The target was the phage tail fibre protein N-terminal domain-containing protein from Archaea.

Target sequence: MLTNWLLNKIRDCIVDPDATIDSQPTHMSFGTGGIPPSGDETELQTEVVRKVIDRTDSTADKSIVYYCTLDTTEGNTTLREFGVHDQSSGGNLHLRETFPVPYTKTSDVETRMIVVVTIESVTE

Starting minibinder sequence: NSLREPYDIELMMRVIKENPEGAERILKENFGISVKQSYSDGIYRYETEDGIIIYQDKKGEFQIDYIPNTVYEISLEELLNQ

Folding the sequences together gives this model.
């Protein structure tokens, strides 16, 4: 879920010629909290690791793709949530999601997270 | 509390390593784990409905991609009427 903070920044940029978001996504977080997203979050419920986004791709129509890799030493627990942030600690939260199924990562693998943010018009 | 259990990734990797061509059937029939198997560029890929993709690279090392479903719809009317 995109945060209400981000949605309000987007609205401000539409209606105010002087408005800017002034927040660039740079880090992805992973955590063990399972509370469903409300939109009012400023952080994960229980953050356990935060990693730099190693690639951001905006070439696809209406989409942003964030790439983040947890190596064999990182995030080796049951992950239930992830988020996208504009700095390495604290900062502004752009989105938070709970995984559709918890992911038990182990030291045997690297995991590449591929988060696709697609903005669509309401179809109703 | 009705949270789903995580996939047994280690079990899945063992089944795939032992029988890459038959792993989809074995996982479903013997372990109740549903994956969609595909083959491209000499590599088998095994995708869960939840966006977990397991494969062995050409060196035989296991790799996992996780692509959670994160499509967002925004209503301009709703956004501007706050």
């Amino acid at each position: 879920m995109l945060t209400n903070w981000l949605l309000n920044k987007i609205r401000d940029c539409i209606v105010d010629p002087d408005a800017t978001i002034d927040s660039q996504p740079t880090h992805m977080s992973f955590g063990t909290g399972g509370i469903p997203p409300s939109g009012d979050e400023t952080e994960l419920q229980t953050e356990v690791v935060r990693k730099v986004i190693d690639r951001t791709d905006s070439t696809a129509d209406k989409s942003i793709v964030y790439y983040c890799t947890l190596d064999t030493t990182e995030g080796n627990t049951t992950l239930r949530e992830f988020g996208v942030h504009d700095q390495s600690s604290g900062g502004n939260l752009h989105l938070r999601e709970t995984f559709p199924v918890p992911y038990t990562k182990t030291s045997d693998v690297e995991t590449r997270m591929i988060v696709v943010v697609t903005i669509e018009s309401v179809t109703e | 509390n009705s949270l789903r259990e995580p996939y047994d990734i280690e079990l899945m990797m063992r089944v795939i390593k032992e029988n890459p061509e038959g792993a989809e059937r074995i996982l479903k029939e013997n372990f109740g784990i549903s994956v969609k198997q595909s083959y491209s560029d000499g590599i088998y890929r095994y995708e869960t409905e939840d966006g977990i993709i397991i494969y062995q690279d050409k060196k035989g090392e296991f790799q996992i991609d996780y692509i959670p479903n994160t499509v967002y719809e925004i209503s301009l009317e709703e956004l501007l009427n706050q």

All structures and binding outcomes described here were computed, and none was measured in an assay.

## Variant 1: Y7→R + Y72→F

In the starting design, the first incumbent, loop residue Y7 rested on target V101. Y72, on the binder's fourth strand, lay against target M1, L2, E97 and V117, hydrogen bonding to E97 and the M1 backbone. In predicted binding, the variant fell far short of the incumbent.

R7 still reached target V101, but F72 lost both side-chain hydrogen bonds and its packing against target E97. Reduced packing or the new charge may have been responsible, but the paired edits left that open.

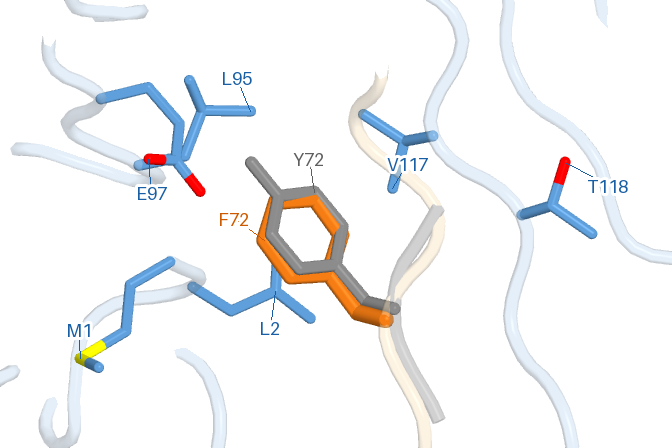
Y72→F near target M1, L2, E97 and V117, with the old side chain gray, the new one orange and target residues blue. In every panel, a dashed line is a polar contact in that particular model; only those that persist from model to model count as bonds in the text.

## Variant 2: D65→Q + Y72→W

Binder D65 touched target I114 and formed a salt bridge with R112, while binder Y72 sat by the target's N-terminus. Our model estimated that these edits left binding about the same, and the incumbent stayed.

Q65 kept only target I114. W72 lost the tyrosine's side-chain hydrogen bonds and one backbone bond, but retained its packing partners and added target L95. The broader ring may have offset the lost polar contacts.

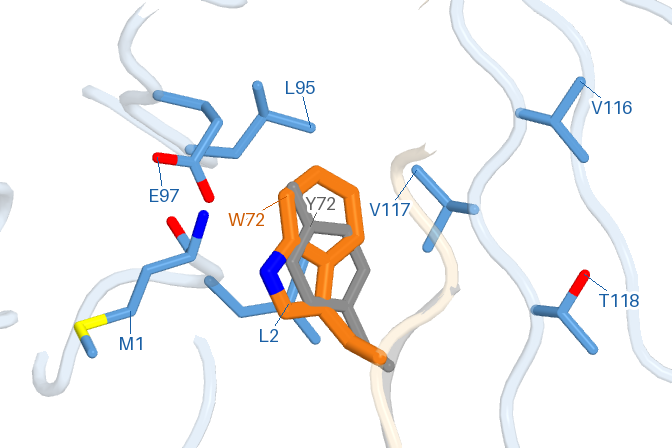
Y72→W among target M1, L2, L95, E97 and V117.

## Variant 3: Y66→Q + L79→V

Binder Y66 nestled among target F99, Y103 and M113 and hydrogen bonded to the V101 backbone. L79, on the binder's third helix, met target L7 and R11. Judged against the incumbent, the variant's predicted hold was far looser.

It could not be placed reliably on the target, so there were no new contacts to interpret. Both edits removed nonpolar surface, a plausible cause of the loss.

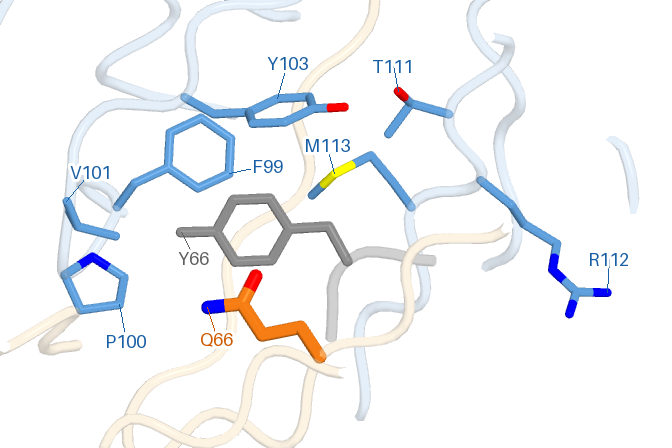
Y66→Q near target F99, Y103 and M113, with the variant superimposed on the earlier design's pose.

## Variant 4: I9→F + D65→Y

I9, on the binder's first helix, touched target Y103, and binder D65 paired with target R112. The variant's computed binding trailed the incumbent's by a wide margin.

F9 still met target Y103, and Y65 exchanged the salt bridge for a hydrogen bond to target R112. Binder Y66 lost its bond to target V101. Two added rings may have disturbed the local fit, though the contacts hardly explained so large a drop.

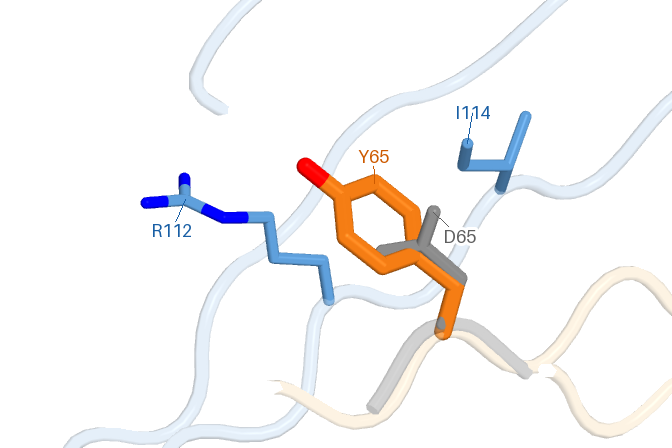
D65→Y beside target R112 and I114.

## Variant 5: I64→W + Q82→L

Binder I64 fitted against target Y103 and V109 while its backbone paired with R112. The binder's terminal Q82 only grazed target N8 and R11. Our model estimated that the edits sharply diminished binding.

No dependable arrangement of the complex emerged. Tryptophan may have been too bulky for a position held close to the target by strand pairing, although its effect was not isolated.

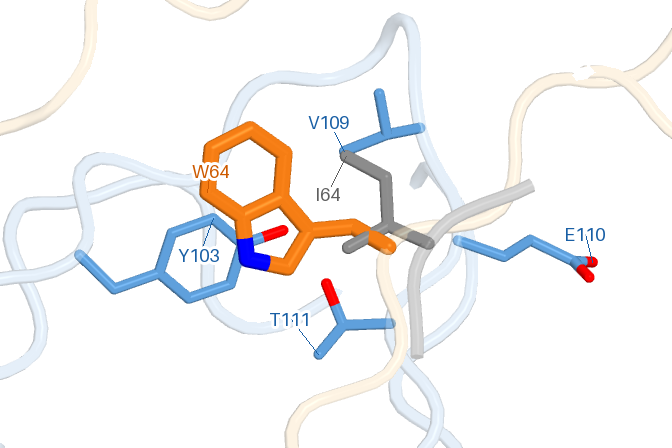
I64→W with target Y103, V109, E110 and T111.

## Variant 6: L79→E

This single edit replaced the binder leucine that leaned on the target helix at L7 and R11. The modelled hold was looser than the incumbent's.

E79 found no lasting partner, and binder L80 and V71 came away from target I14 and T118, respectively. The nearby arginine did not make an acid suitable, probably because this patch rewarded nonpolar contact, which an arginine's aliphatic stem can also provide.

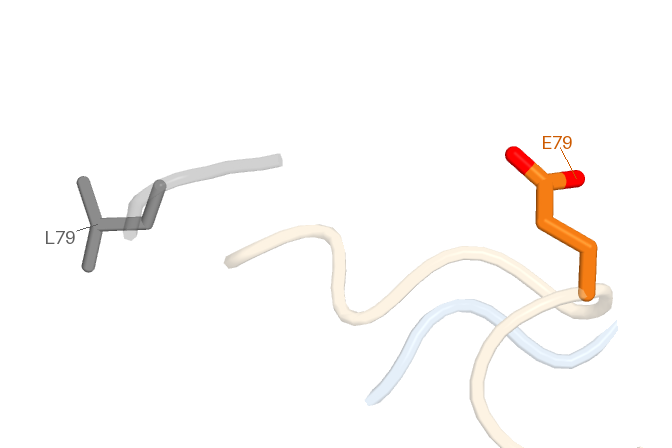
L79→E, with the old binder superimposed on the new pose and no target residue near enough to draw.

## Variant 7: I67→E + L79→A

Binder I67 lay on target I114, and binder L79 on target L7 and R11. The variant was predicted to underperform the incumbent.

E67 still touched target I114, but A79 scarcely reached the leucine's partners. Binder T70 and Y72 also lost hydrogen bonds to the target. Alanine was probably too short to support the helix contact, and a charge beside target I114 may have added to the cost.

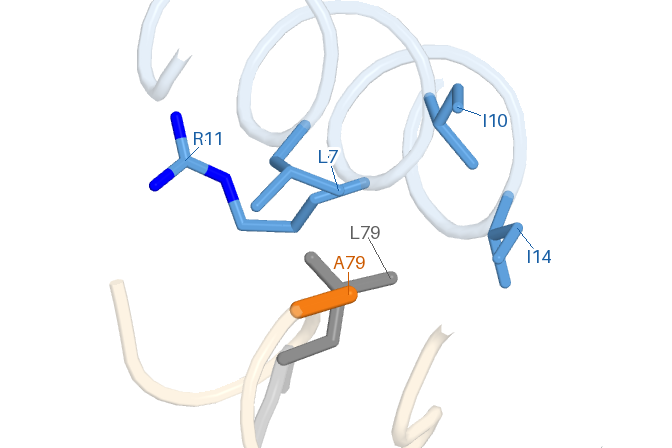
L79→A facing target L7, I10, R11 and I14.

## Variant 8: I64→Y

Here only binder I64, which sat against target Y103 and V109, was changed. Our model estimated a large loss of binding.

Y64 kept both partners and even added a backbone hydrogen bond to target E110. However, binder P6, I9 and D65 lost touch with target T104, Y103 and I114, respectively. Together with the tryptophan variant, this suggested that a large ring at position 64 could not be housed without unsettling its neighbours.

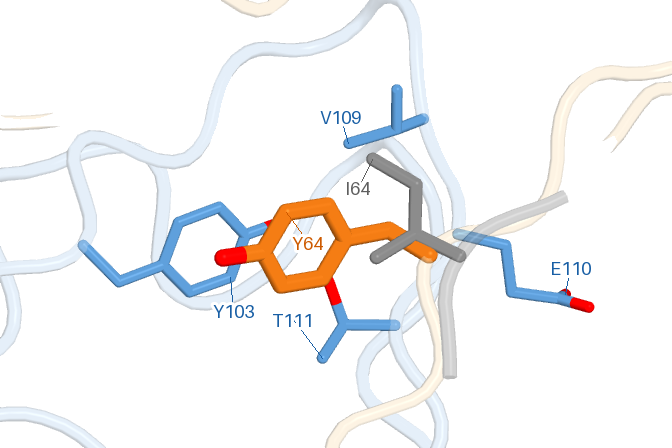
I64→Y beside target Y103, V109, E110 and T111.

## Variant 9: L79→N

Binder L79, the partner of target L7 and R11, became a neutral polar residue of similar size. Against the incumbent, the computed grip was weaker.

N79 made no persistent contact, and the binder strand traded contacts, with Y72 gaining target L95 but losing hydrogen bonds to E97 and E120. Since an acid and an amide each did harm alone, leucine's hydrophobicity was probably what mattered.

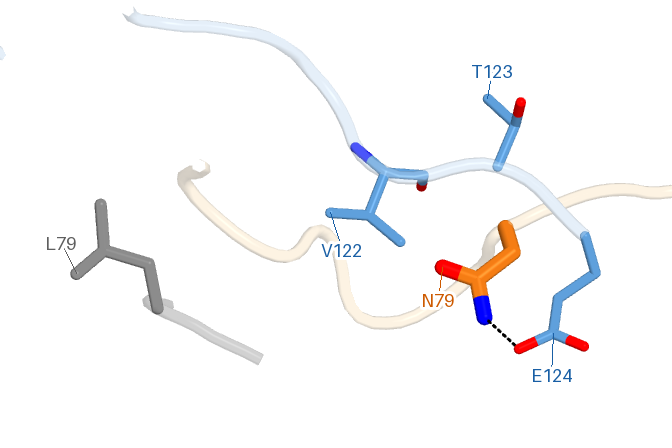
L79→N with target V122, T123 and E124, the old binder superimposed on the new pose.

## Variant 10: Q63→F + V71→T

Both edits fell on the binder's fourth strand, where Q63 had no stable partner and V71 touched target T118. The variant outperformed the incumbent in predicted binding and replaced it, so both edits were carried forward.

F63 lay against target E110 and R112, while T71 kept the valine's contact. Binder E10 and P68 also picked up target T106 and P100, respectively. A ring covering the aliphatic stems of two charged residues was a plausible source of the gain, but neither edit was tested alone.

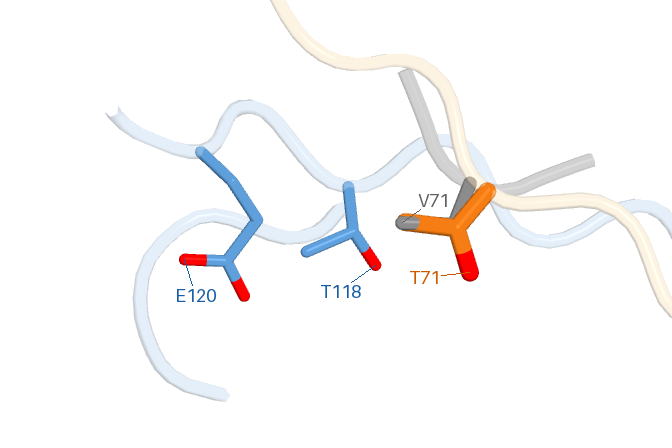
V71→T next to target T118 and E120.

## Variant 11: E10→L + D65→E

In the new incumbent, E10 touched target T106 and sat near the like charge of D108, while binder D65 bridged to target R112. Our model estimated that the edits diminished binding.

L10 met target T106 and D108, and E65 preserved the salt bridge, though binder P68 left target P100. Removing an apparent repulsion was therefore not enough to improve this variant, and the contacts gave no clear reason for the decline.

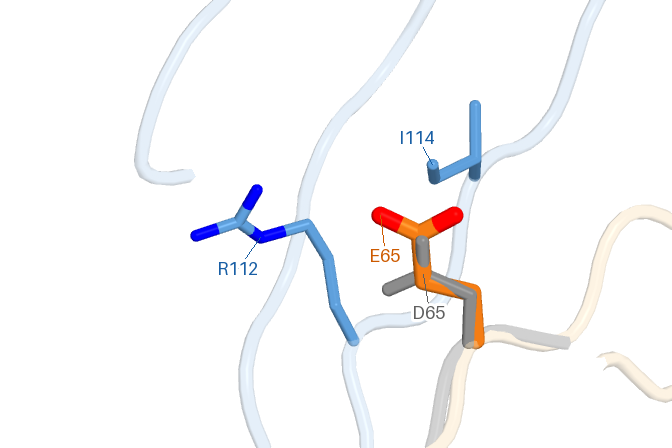
D65→E alongside target R112 and I114.

## Variant 12: R4→Q + M13→Q

Binder R4, in a loop, rested on target V101, and binder M13, in the first helix, on target V109. The variant's predicted hold was looser than the incumbent's.

Both glutamines merely brushed the target, and binder E10, D65 and Y66 lost contacts too. The longer original side chains probably supplied reach and nonpolar surface against the two valines, though their contributions could not be separated.

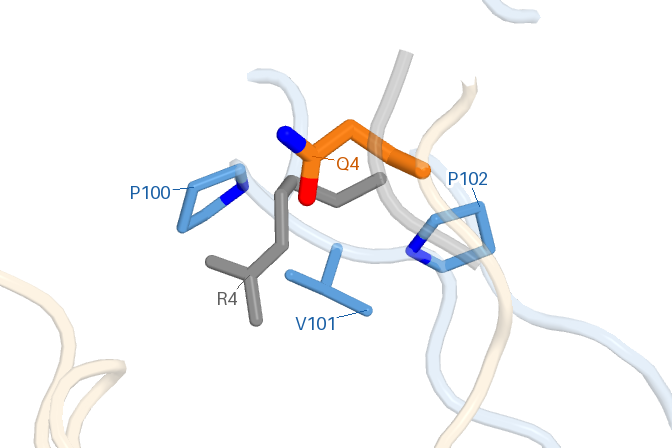
R4→Q near target P100, V101 and P102.

## Variant 13: P6→R + I74→V

Binder P6 touched target P102, and binder I74 lay against target L7 and I119. Computed binding dropped far below the incumbent's.

R6 had no settled contact. V74 kept target I119 and the backbone bond to E120 but no longer reached L7. Binder D65, Y66 and P68 also shed contacts. Losing the proline may have loosened the binder's loop, with the shorter valine possibly contributing.

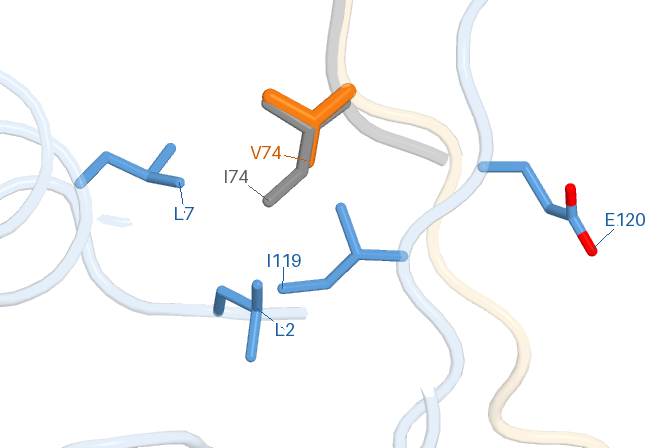
I74→V among target L2, L7, I119 and E120.

## Variant 14: D65→Q + Q82→W

Binder D65 held its salt bridge to target R112, and in this incumbent Q82 lay against target R11 and hydrogen bonded to it. Our model estimated that the edits greatly weakened binding.

Q65 only skimmed target R112 and I114, and W82 found no regular partner. Because D65→Q had been tolerated in variant 2, suspicion fell partly on the terminal tryptophan, but that earlier variant had a different background and a companion edit that might have compensated.

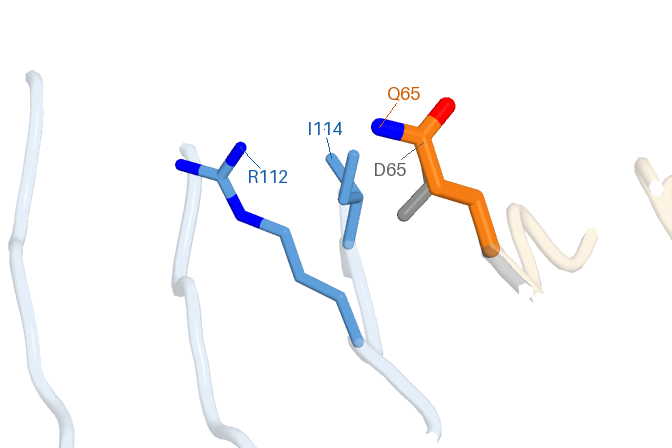
D65→Q by target R112 and I114.

## Variant 15: Y66→M

Binder Y66 now contacted target F99, P100, Y103 and M113, with its hydroxyl bonded to the V101 backbone. The variant's modelled hold was neither appreciably firmer nor looser, and the tyrosine was retained.

M66 lay against target F99, Y103 and T111 and preserved the backbone pairing with R112 and I114. The hydroxyl's bond thus appeared dispensable, provided a sizeable hydrophobic side chain filled the site.

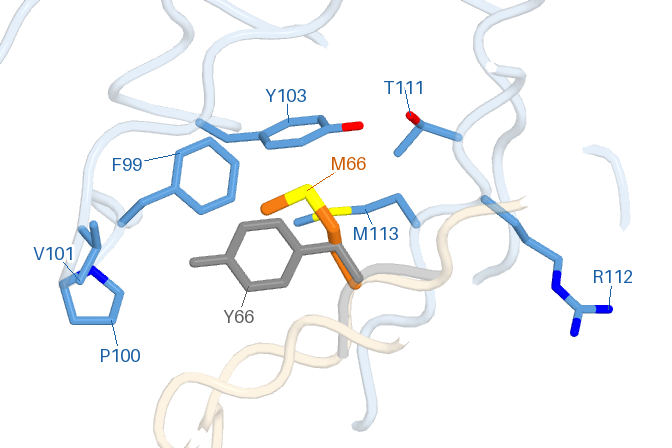
Y66→M amid target F99, Y103, T111 and M113.

## Variant 16: E10→D

This edit shortened the binder acid that touched target T106 and lay close to D108. Predicted binding paralleled that of the incumbent, which stayed in place.

D10 lost the contact with target T106 and remained near D108, while binder T70 gained a backbone bond to target T118. Either these changes balanced or neither mattered much.

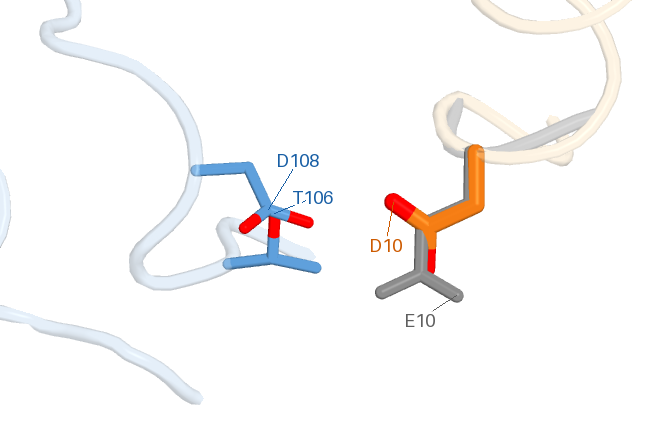
E10→D near target T106 and D108.

## Variant 17: D50→R + Q82→E

Binder D50 reached from a loop to target V101, and binder Q82 hydrogen bonded to target R11. Our model estimated that the edits reduced binding.

R50 still touched target V101, but binder R4 no longer did, perhaps because the two arginines competed for space or repelled each other. E82 made only glancing contact with target R11. As at position 79, placing an acid near that arginine produced no salt bridge.

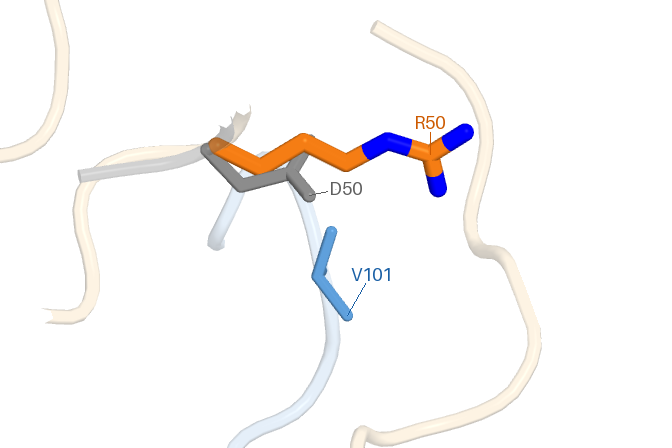
D50→R beside target V101.

## Variant 18: P68→L

P68 sat midway along the binder's fourth strand, touching target F82, P100 and M113. Judged against the incumbent, the variant's predicted hold was firmer, and the edit was kept.

L68 settled against target F82, F99, P100 and V115 and formed backbone hydrogen bonds with I114 and V116. Binder T70 also gained backbone pairing with target V116, although binder T71 and I74 lost target T118 and L7, respectively. Proline lacks an amide hydrogen and interrupts strand pairing, so leucine probably closed a gap in the hydrogen-bond ladder while also filling a hydrophobic hollow.

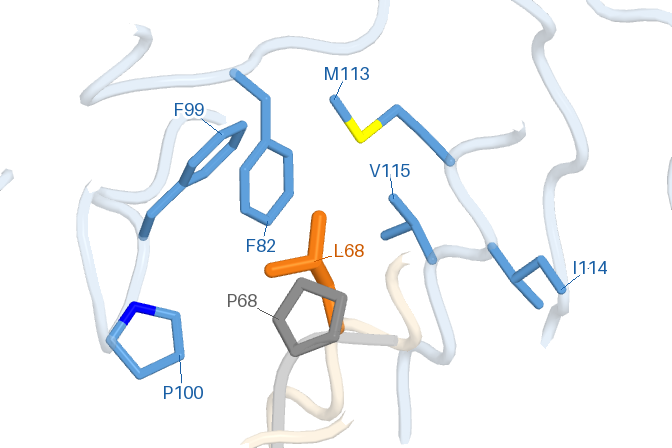
P68→L among target F82, F99, P100, M113, I114 and V115.

## The final design

The best design was variant 18, carrying Q63→F + P68→L + V71→T. Its predicted binding was far better than the starting design's, and its interface was modelled with confidence.

Final sequence: NSLREPYDIELMMRVIKENPEGAERILKENFGISVKQSYSDGIYRYETEDGIIIYQDKKGEFFIDYILNTTYEISLEELLNQ

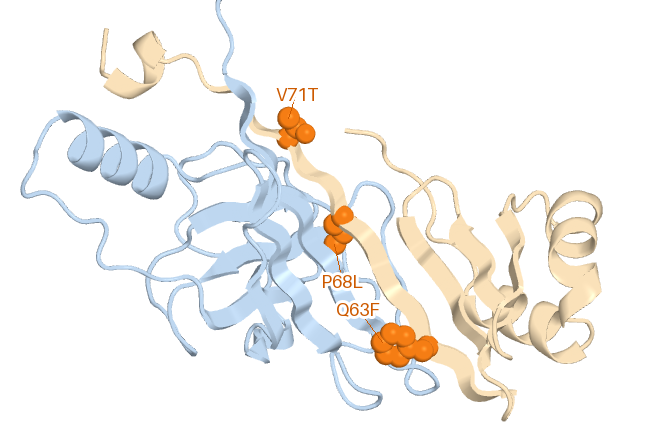
The whole final complex, with the target pale blue, the binder pale orange and side chains that differ from the start as orange spheres.

## What the predictions favored

The predictions favored a long binder strand, roughly positions 63 to 74, pairing its backbone with target E110 through V122 without an interrupting proline. Along it, binder position 64 suited isoleucine far better than a large aromatic, 66 accepted tyrosine or methionine against target F99 and Y103, and 68 preferred leucine. Binder position 72 accommodated tyrosine, or tryptophan in one paired edit, by the target's N-terminus. Binder F63 and T71 were favored as a pair. Aspartate remained the safest choice at binder position 65, opposite target R112, though it was never changed alone.

Beside the strand, the predictions favored leucine at binder position 79, against target L7 and R11. Paired edits gave more tentative support for keeping binder R4, P6, Y7, I9, M13 and D50 over the target loop from V101 to V109, and binder I74 and Q82 at the other end of the interface. The changes to avoid were bulky rings at binder position 64, polar and probably also smaller residues at 79, and acids placed near target R11 on the strength of charge alone.